User: What is the target, and where does this nanobody sit on it?

Target sequence: MILTINNDDGFVNLFDGRDQEGWCMAGPGRFQIIKQERALESEDGMGLLWYTKKKYNDFILKIDWKVKRKNDNSGVFVRFSDPGNDPWIAVNTGYEIQIDDLALPEGRPVHKTGAIYGLAAPVTLASKPVGEWNTFEIKAIDQNYTVILNNKKVIPSFFGNRLTKGYIGIQNHDVDSHVSFKNIRIREL

Starting nanobody: QVQLQESGGGLVQAGGSLRLSCAASGRTFRSSTMGWFRQAPGKEREFVATINGYRGDTYYTDSVKGRFTISRDNAKNTVYLQMNSLKPDDTAVYYCAAGNPWYSYLNEESKADYWGQGTQVTVSS

Backbone model:
């Protein structure tokens, strides 16, 4: 019998830093493994890298991310339907926790880092400087969503109206954005 | 930063044709979802046509289906609107818009991040 080792606090790693086993792209572009950092970095966007092995109901998702430029764009999608090769399924069926510090051109709060894109603005901005690692903690229980960025509760409570069970993914936004992700781990509730 | 510049407007008789162009400069055009909107005198700006960057899927408002064709040329960073069988009701200022590649259609003003200055199309009755 092979024992699966979980994190001490009940979290399971979805990305082990070595390869993308269990993950698929929907749409073009790719994520590259940066071995020195045990991270994924977006390249040649647009596209969605999504974890194919399991749908998640209620959960806490933790994910570390880093930008190379202040205007890099990405996001974390949760609870979306099987996208096949169509990344827009994540937009139409799930929610996106945004990574975009500037939200150019207008800087609308509902488009800034920590927002539930277009639906809920963060109550505070908590991104670390360019080149430093940030941590999202995304909690979803029934239709209630909480987003914590760097130990600050940026979305205290958002009530959704979409699926409560679905997939997890990360966004490769555009050809100019290079956003790195690591330590992708989830705890089912 | 993205800048959009429309051209190709003018005066045309009913039943005629015009081709609008929208040249984009700045950030990468290739993945952007693009659209055309129009505003007739005394009316609110309305959606006309959209084309996304990934697959080039198109969508049109009902009143222009079969008469207008949106297309894009990524090598020239240009989107086009071919307008055939023009009617007086098509008279408007036509605006090019660019939005997030993660909208499959740019069919609402709120989805547009960047706008052109507009080009006048006048269809004589």
């Amino acid at each position: 019998m092979i024992l699966t080792i979980n994190n001490d606090d009940g979290f399971v790693n979805l990305f082990d830093g070595r390869d993308q086993e269990g993950w698929c792209m929907a749409g073009p572009g790719r994520f590259q493994i940066i071995k020195q950092e045990r991270a994924l970095e977006s390249e040649d966007g647009m596209g969605l890298l999504w974890y194919t092995k399991k749908k998640y109901n209620d959960f806490i998702l933790k994910i570390d991310w880093k930008v190379k430029r202040k205007n890099d764009n990405s996001g974390v999608f949760v609870r979306f339907s099987d996208p096949g090769n169509d990344p827009w399924i994540a937009v139409n069926t799930g929610y996106e926790i945004q990574i975009d510090d500037l939200a150019l051109p207008e800087g609308r709060p509902v488009h800034k880092t920590g927002a539930i894109y277009g639906l809920a603005a963060p109550v505070t901005l908590a991104s670390k400087p360019v080149g430093e690692w940030n941590t999202f903690e995304i909690k979803a229980i029934d239709q209630n969503y909480t987003v914590i960025l760097n130990n600050k509760k940026v979305i205290p409570s958002f009530f959704g109206n979409r699926l409560t069970k679905g997939y997890i993914g990360i966004q490769n936004h555009d050809v100019d954005s290079h956003v790195s992700f690591k330590n992708i781990r989830i705890r089912e509730l | 930063q993205v800048q959009l510049q429309e051209s190709g407007g003018g005066l045309v008789q009913a039943g005629g044709s015009l081709r609008l162009s929208c040249a984009a400069s700045g950030r990468t055009f290739r993945s952007s979802t693009m659209g055309w909107f129009r505003q007739a005198p005394g009316k609110e700006r309305e959606f006309v046509a959209t084309i996304n960057g990934y697959r080039g899927d198109t969508y049109y408002t009902d009143s222009v289906k079969g008469r207008f064709t949106i297309s894009r040329d990524n090598a020239k960073n240009t989107v086009y609107l071919q307008m055939n069988s023009l009617k007086p009701d098509d008279t408007a200022v036509y605006y090019c818009a660019a939005g997030n590649p993660w909208y499959s259609y740019l069919n609402e003003e709120s989805k547009a991040d960047y706008w052109g200055q507009g080009t006048q199309v006048t269809v004589s009755s």

Expert: The target is a DUF1080 domain-containing protein from Nitrososphaerota. Its site is mostly loops, bearing Asp86, His173 and Asp174, along with helical residues such as Trp88 and strand residues such as Phe77. All structures and outcomes here are computed predictions about the interface, not measurements. Numbering is sequential along each chain, with no antibody scheme.

User: Taking the starting nanobody as the reference, what does W102T do?

Expert: The binder's Trp102, in CDR3, lies among target residues including Met46, Leu48, Phe77 and Val91, and hydrogen-bonds to the His173 backbone. The variant is expected to be a far weaker binder. It cannot be placed reliably, probably because threonine is too small to fill this largely hydrophobic pocket.

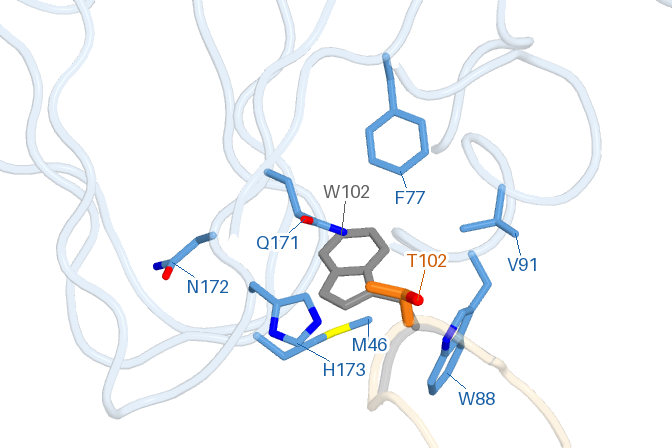
W102T laid onto the reference pose, with the old side chain gray, the new one orange, and target residues including Met46, Phe77 and His173 blue. Throughout, dashed lines are the polar contacts of just the one model drawn; the text goes by what most predictions agree on, which may be fewer bonds.

User: What about Y54L in CDR2?

Expert: Tyr54 rests against the target's Gly27, Pro28 and Trp88 and hydrogen-bonds to Asn85. Predicted binding is about the same, so the reference stays. Leucine touches Pro28, Met46, Pro87 and Trp88, and this nonpolar contact may offset the lost hydrogen bond.

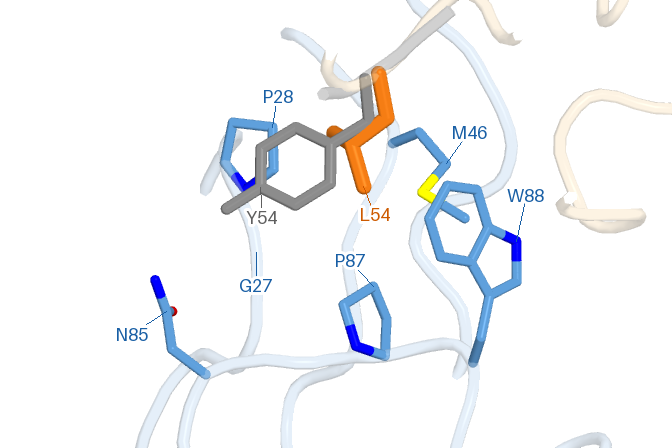
Y54L beside the target's Pro28, Met46, Pro87 and Trp88.

User: And Y103G?

Expert: Tyr103, in CDR3, leans on the target's Tyr117 and hydrogen-bonds to it. With glycine, the nanobody is expected to be a much weaker binder. No dependable pose emerges, perhaps because glycine loosens the loop carrying Trp102.

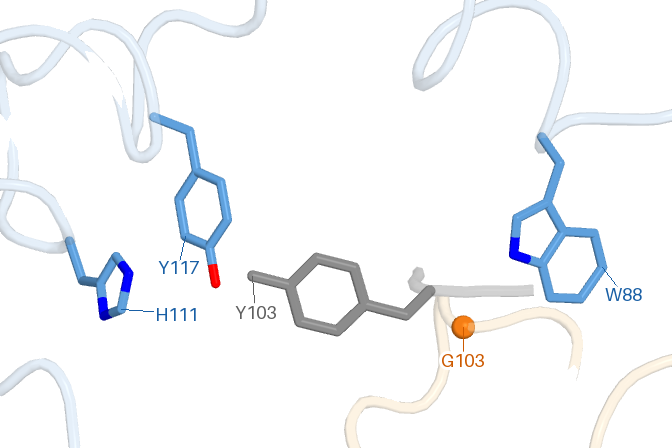
Y103G near the target's Trp88, His111 and Tyr117.

User: How does N100M fare?

Expert: Asn100, also in CDR3, hydrogen-bonds to the target's His173. A far weaker binder is expected. The variant's placement is uncertain, and a longer, nonpolar side chain plausibly cannot replace that polar contact.

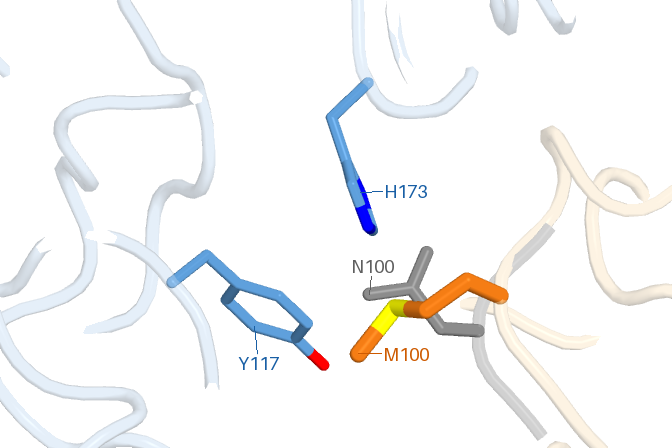
N100M with the target's Tyr117 and His173.

User: What about N100P?

Expert: This replaces the same partner of the target's His173. It too is expected to be a far weaker binder, with no trustworthy pose. Proline has no side-chain hydrogen bond to offer and may also distort the loop.

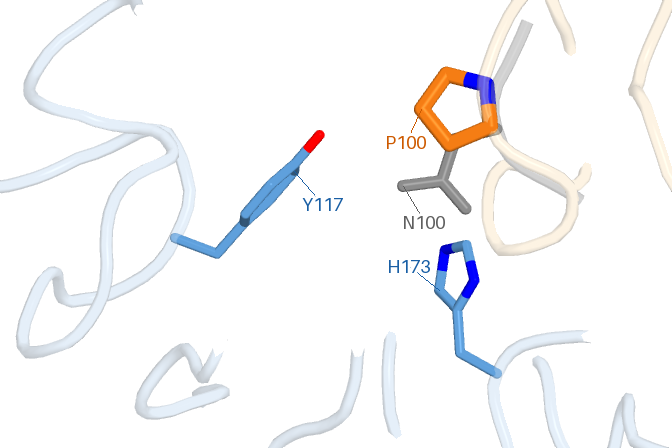
N100P with the target's Tyr117 and His173.

User: What happens with S110K?

Expert: Ser110, in CDR3, only grazes the target's Arg108. The variant is expected to be a comparable binder and is not kept. Lysine also just grazes Arg108, so the position is probably too peripheral to matter much, although the binder's Tyr54 gains contact with the target's Pro87.

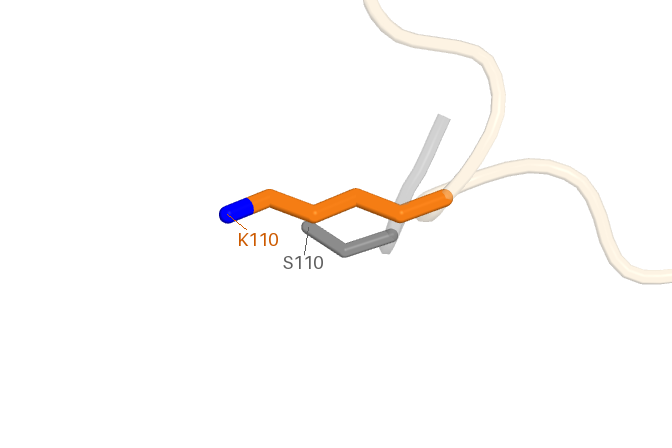
S110K, with no target residue close enough to be drawn.

User: And Y54W?

Expert: The reference still has Tyr54, against the target's Gly27, Pro28 and Trp88 and hydrogen-bonded to Asn85. This variant is expected to be a stronger binder and becomes the reference. Tryptophan loses the hydrogen bond but touches all four residues, plus Pro87. Since leucine makes little difference, the broad ring probably matters more than hydrophobicity alone.

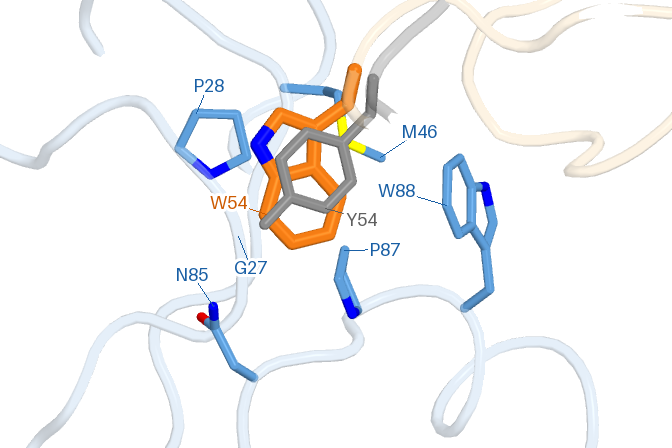
Y54W among the target's Gly27, Pro28, Asn85, Pro87 and Trp88.

User: What do R55P and N100D do together?

Expert: Arg55, in CDR2, forms a salt bridge with the target's Asp86 and lies against Trp88, while the binder's Asn100 hydrogen-bonds to the target's His173. The pair is expected to make a stronger binder, and both replacements carry forward.

Pro55 has no lasting target contact, whereas Asp100 keeps the hydrogen bond and adds packing against His173. The binder's Arg27 gains hydrogen bonds to the target's Asn71. Meanwhile, the target's Trp88 loses contacts with the binder's Asn52 and Pro101, and the target's Asn85 loses Trp54. Aspartate may suit the histidine by adding charge at asparagine's size, but neither replacement can be credited alone.

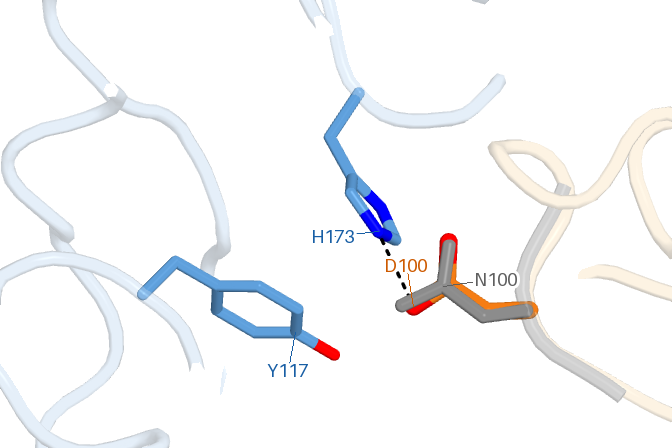
N100D with the target's Tyr117 and His173.

User: What does S104R do?

Expert: Ser104, in CDR3, sits against the target's Trp88. With arginine, the nanobody is expected to be a stronger binder, making this the new reference. Arg104 keeps that contact and forms a salt bridge with the target's Asp86. The likely benefit is pairing with the charge that Arg55 previously met.

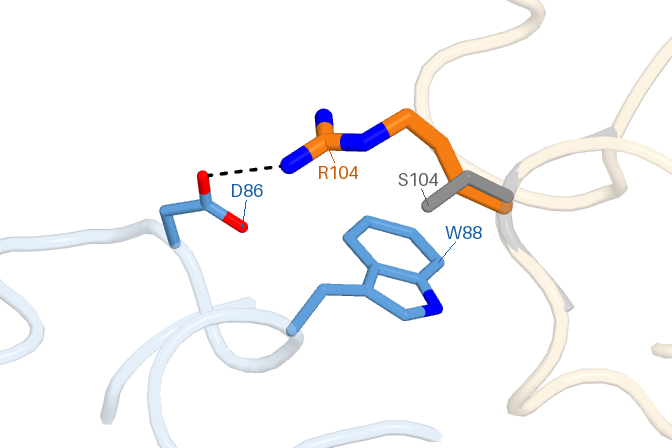
S104R beside the target's Asp86 and Trp88.

User: How about E108V with D113S?

Expert: In CDR3, Glu108 has no persistent target contact, and Asp113 touches the target's Pro105. Expected binding is essentially unchanged, and neither is kept. Val108 makes no steady contact either, and Ser113 still touches Pro105, suggesting that this contact needs no charge.

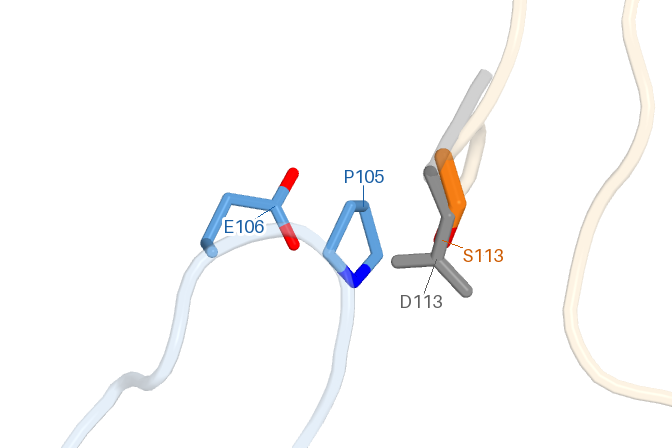
D113S near the target's Pro105 and Glu106.

User: And Y103I?

Expert: In the current reference, Tyr103 only brushes the target's Trp88 and Tyr117. The variant is expected to be a similar binder, so tyrosine stays. Isoleucine just skims Trp88. It may support the loop in a way glycine cannot, though the two replacements are made in different references.

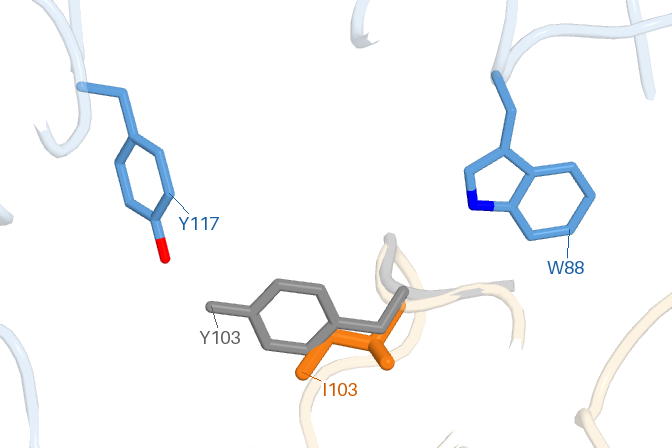
Y103I near the target's Trp88 and Tyr117.

User: What about S31D in CDR1?

Expert: Ser31 touches the target's Asp174 and hydrogen-bonds to the Val175 backbone. Little change in binding is predicted, and the reference stands. Aspartate preserves both contacts, which may explain the tolerance. The binder's Arg30 also gains a hydrogen bond to the target's Asp44 backbone, without evident benefit.

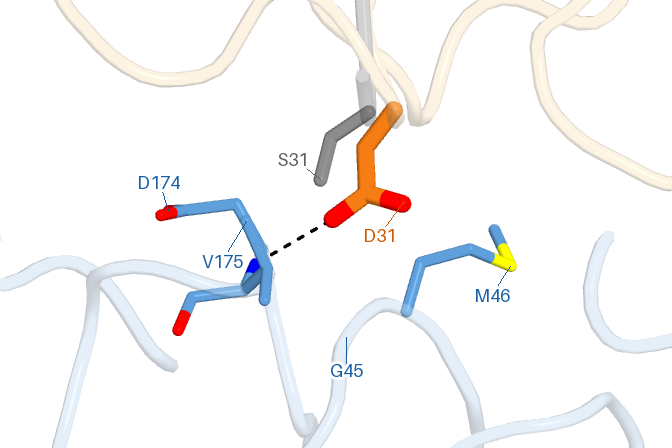
S31D beside the target's Asp174 and Val175.

User: What comes of D100Y with R104L?

Expert: Asp100 hydrogen-bonds to the target's His173, while Arg104 pairs with the target's Asp86 and touches Trp88. This variant is expected to be a far weaker binder. It has no reliable pose. Tyrosine may crowd His173 and leucine cannot form the salt bridge, but their effects are not separated.

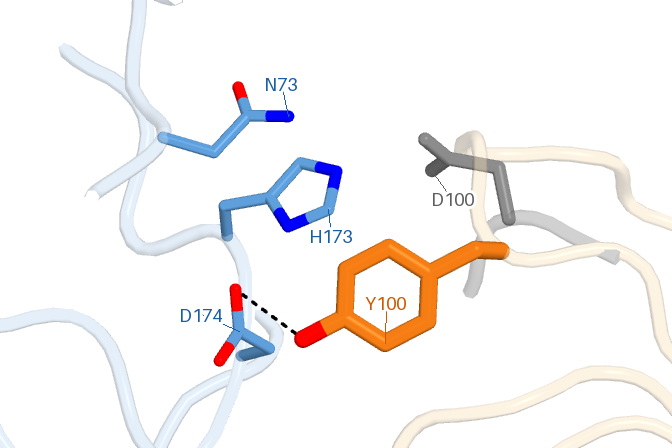
D100Y with the target's Asn73, His173 and Asp174.

User: And W102F with R104N?

Expert: Trp102 fills its pocket and hydrogen-bonds to the target's His173 backbone, and Arg104 meets the target's Asp86 and Trp88. A weaker binder is expected, so neither replacement is kept. Phe102 stays in the pocket but loses the hydrogen bonding and the target's Leu48 and Pro87. Asn104 touches Trp88 without a salt bridge. Either loss could contribute.

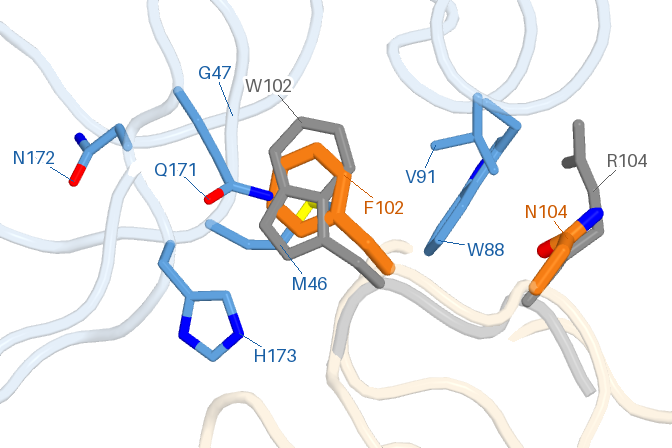
W102F and R104N with the target's Met46, Trp88, Val91 and His173.

User: What about S31F with R104L?

Expert: Ser31 contacts the target's Asp174 and Val175 backbone, and Arg104 contacts its Asp86 and Trp88. The variant is expected to be a weaker binder than the reference. Phe31 lies against the target's Pro28, Gly45, Met46 and Val175 without the hydrogen bond, and Leu104 keeps only Trp88. The binder's Arg27 also loses packing against the target's Asn71 and Asp176. Lost polar contacts may outweigh the new packing, though neither replacement is isolated.

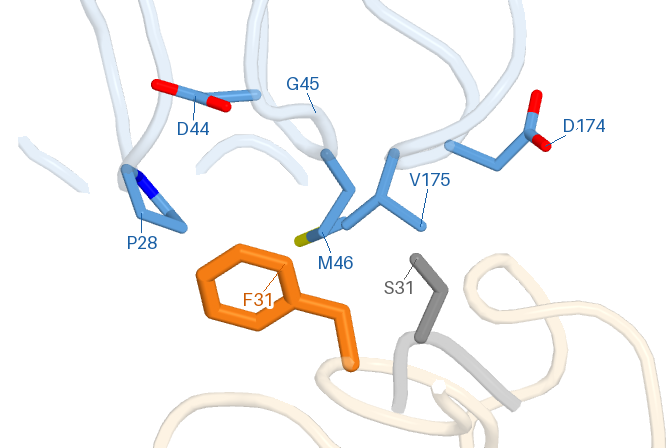
S31F among the target's Pro28, Gly45, Met46 and Val175.

User: Which design comes out best overall?

Expert: The one carrying Y54W, R55P, N100D and S104R, which is expected to be a far stronger binder than the starting nanobody.

Final sequence: QVQLQESGGGLVQAGGSLRLSCAASGRTFRSSTMGWFRQAPGKEREFVATINGWPGDTYYTDSVKGRFTISRDNAKNTVYLQMNSLKPDDTAVYYCAAGDPWYRYLNEESKADYWGQGTQVTVSS

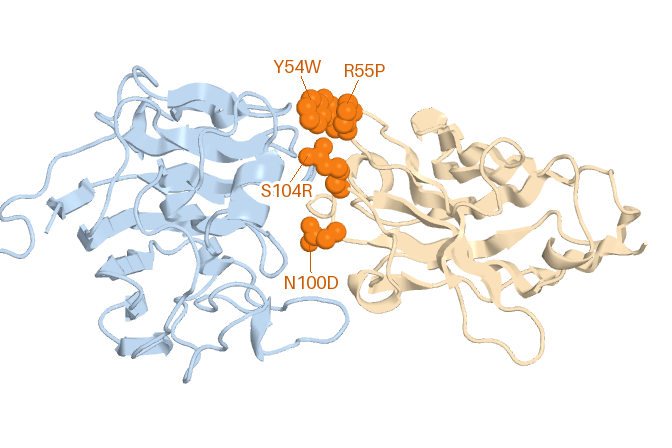
The final complex, with the target pale blue, the binder pale orange and the side chains that differ from the start as orange spheres.

User: So what does this target want from a binder?

Expert: The predictions favor tryptophan at binder position 102 for the hydrophobic pocket, and another at 54 against the target's Pro28, Pro87 and Trp88. They also favor arginine at 104 to pair with the target's Asp86, and a short hydrogen-bonding residue at 100 facing the target's His173, with aspartate doing best when accompanied by Pro55.

Binder positions 108, 110 and 113 tolerate the replacements tried, as do 31 with aspartate and 103 with isoleucine. The predictions argue against threonine at 102, glycine at 103, and methionine or proline at 100. From paired replacements only, they also discourage tyrosine at 100, phenylalanine at 31 or 102, and giving up the salt bridge at 104.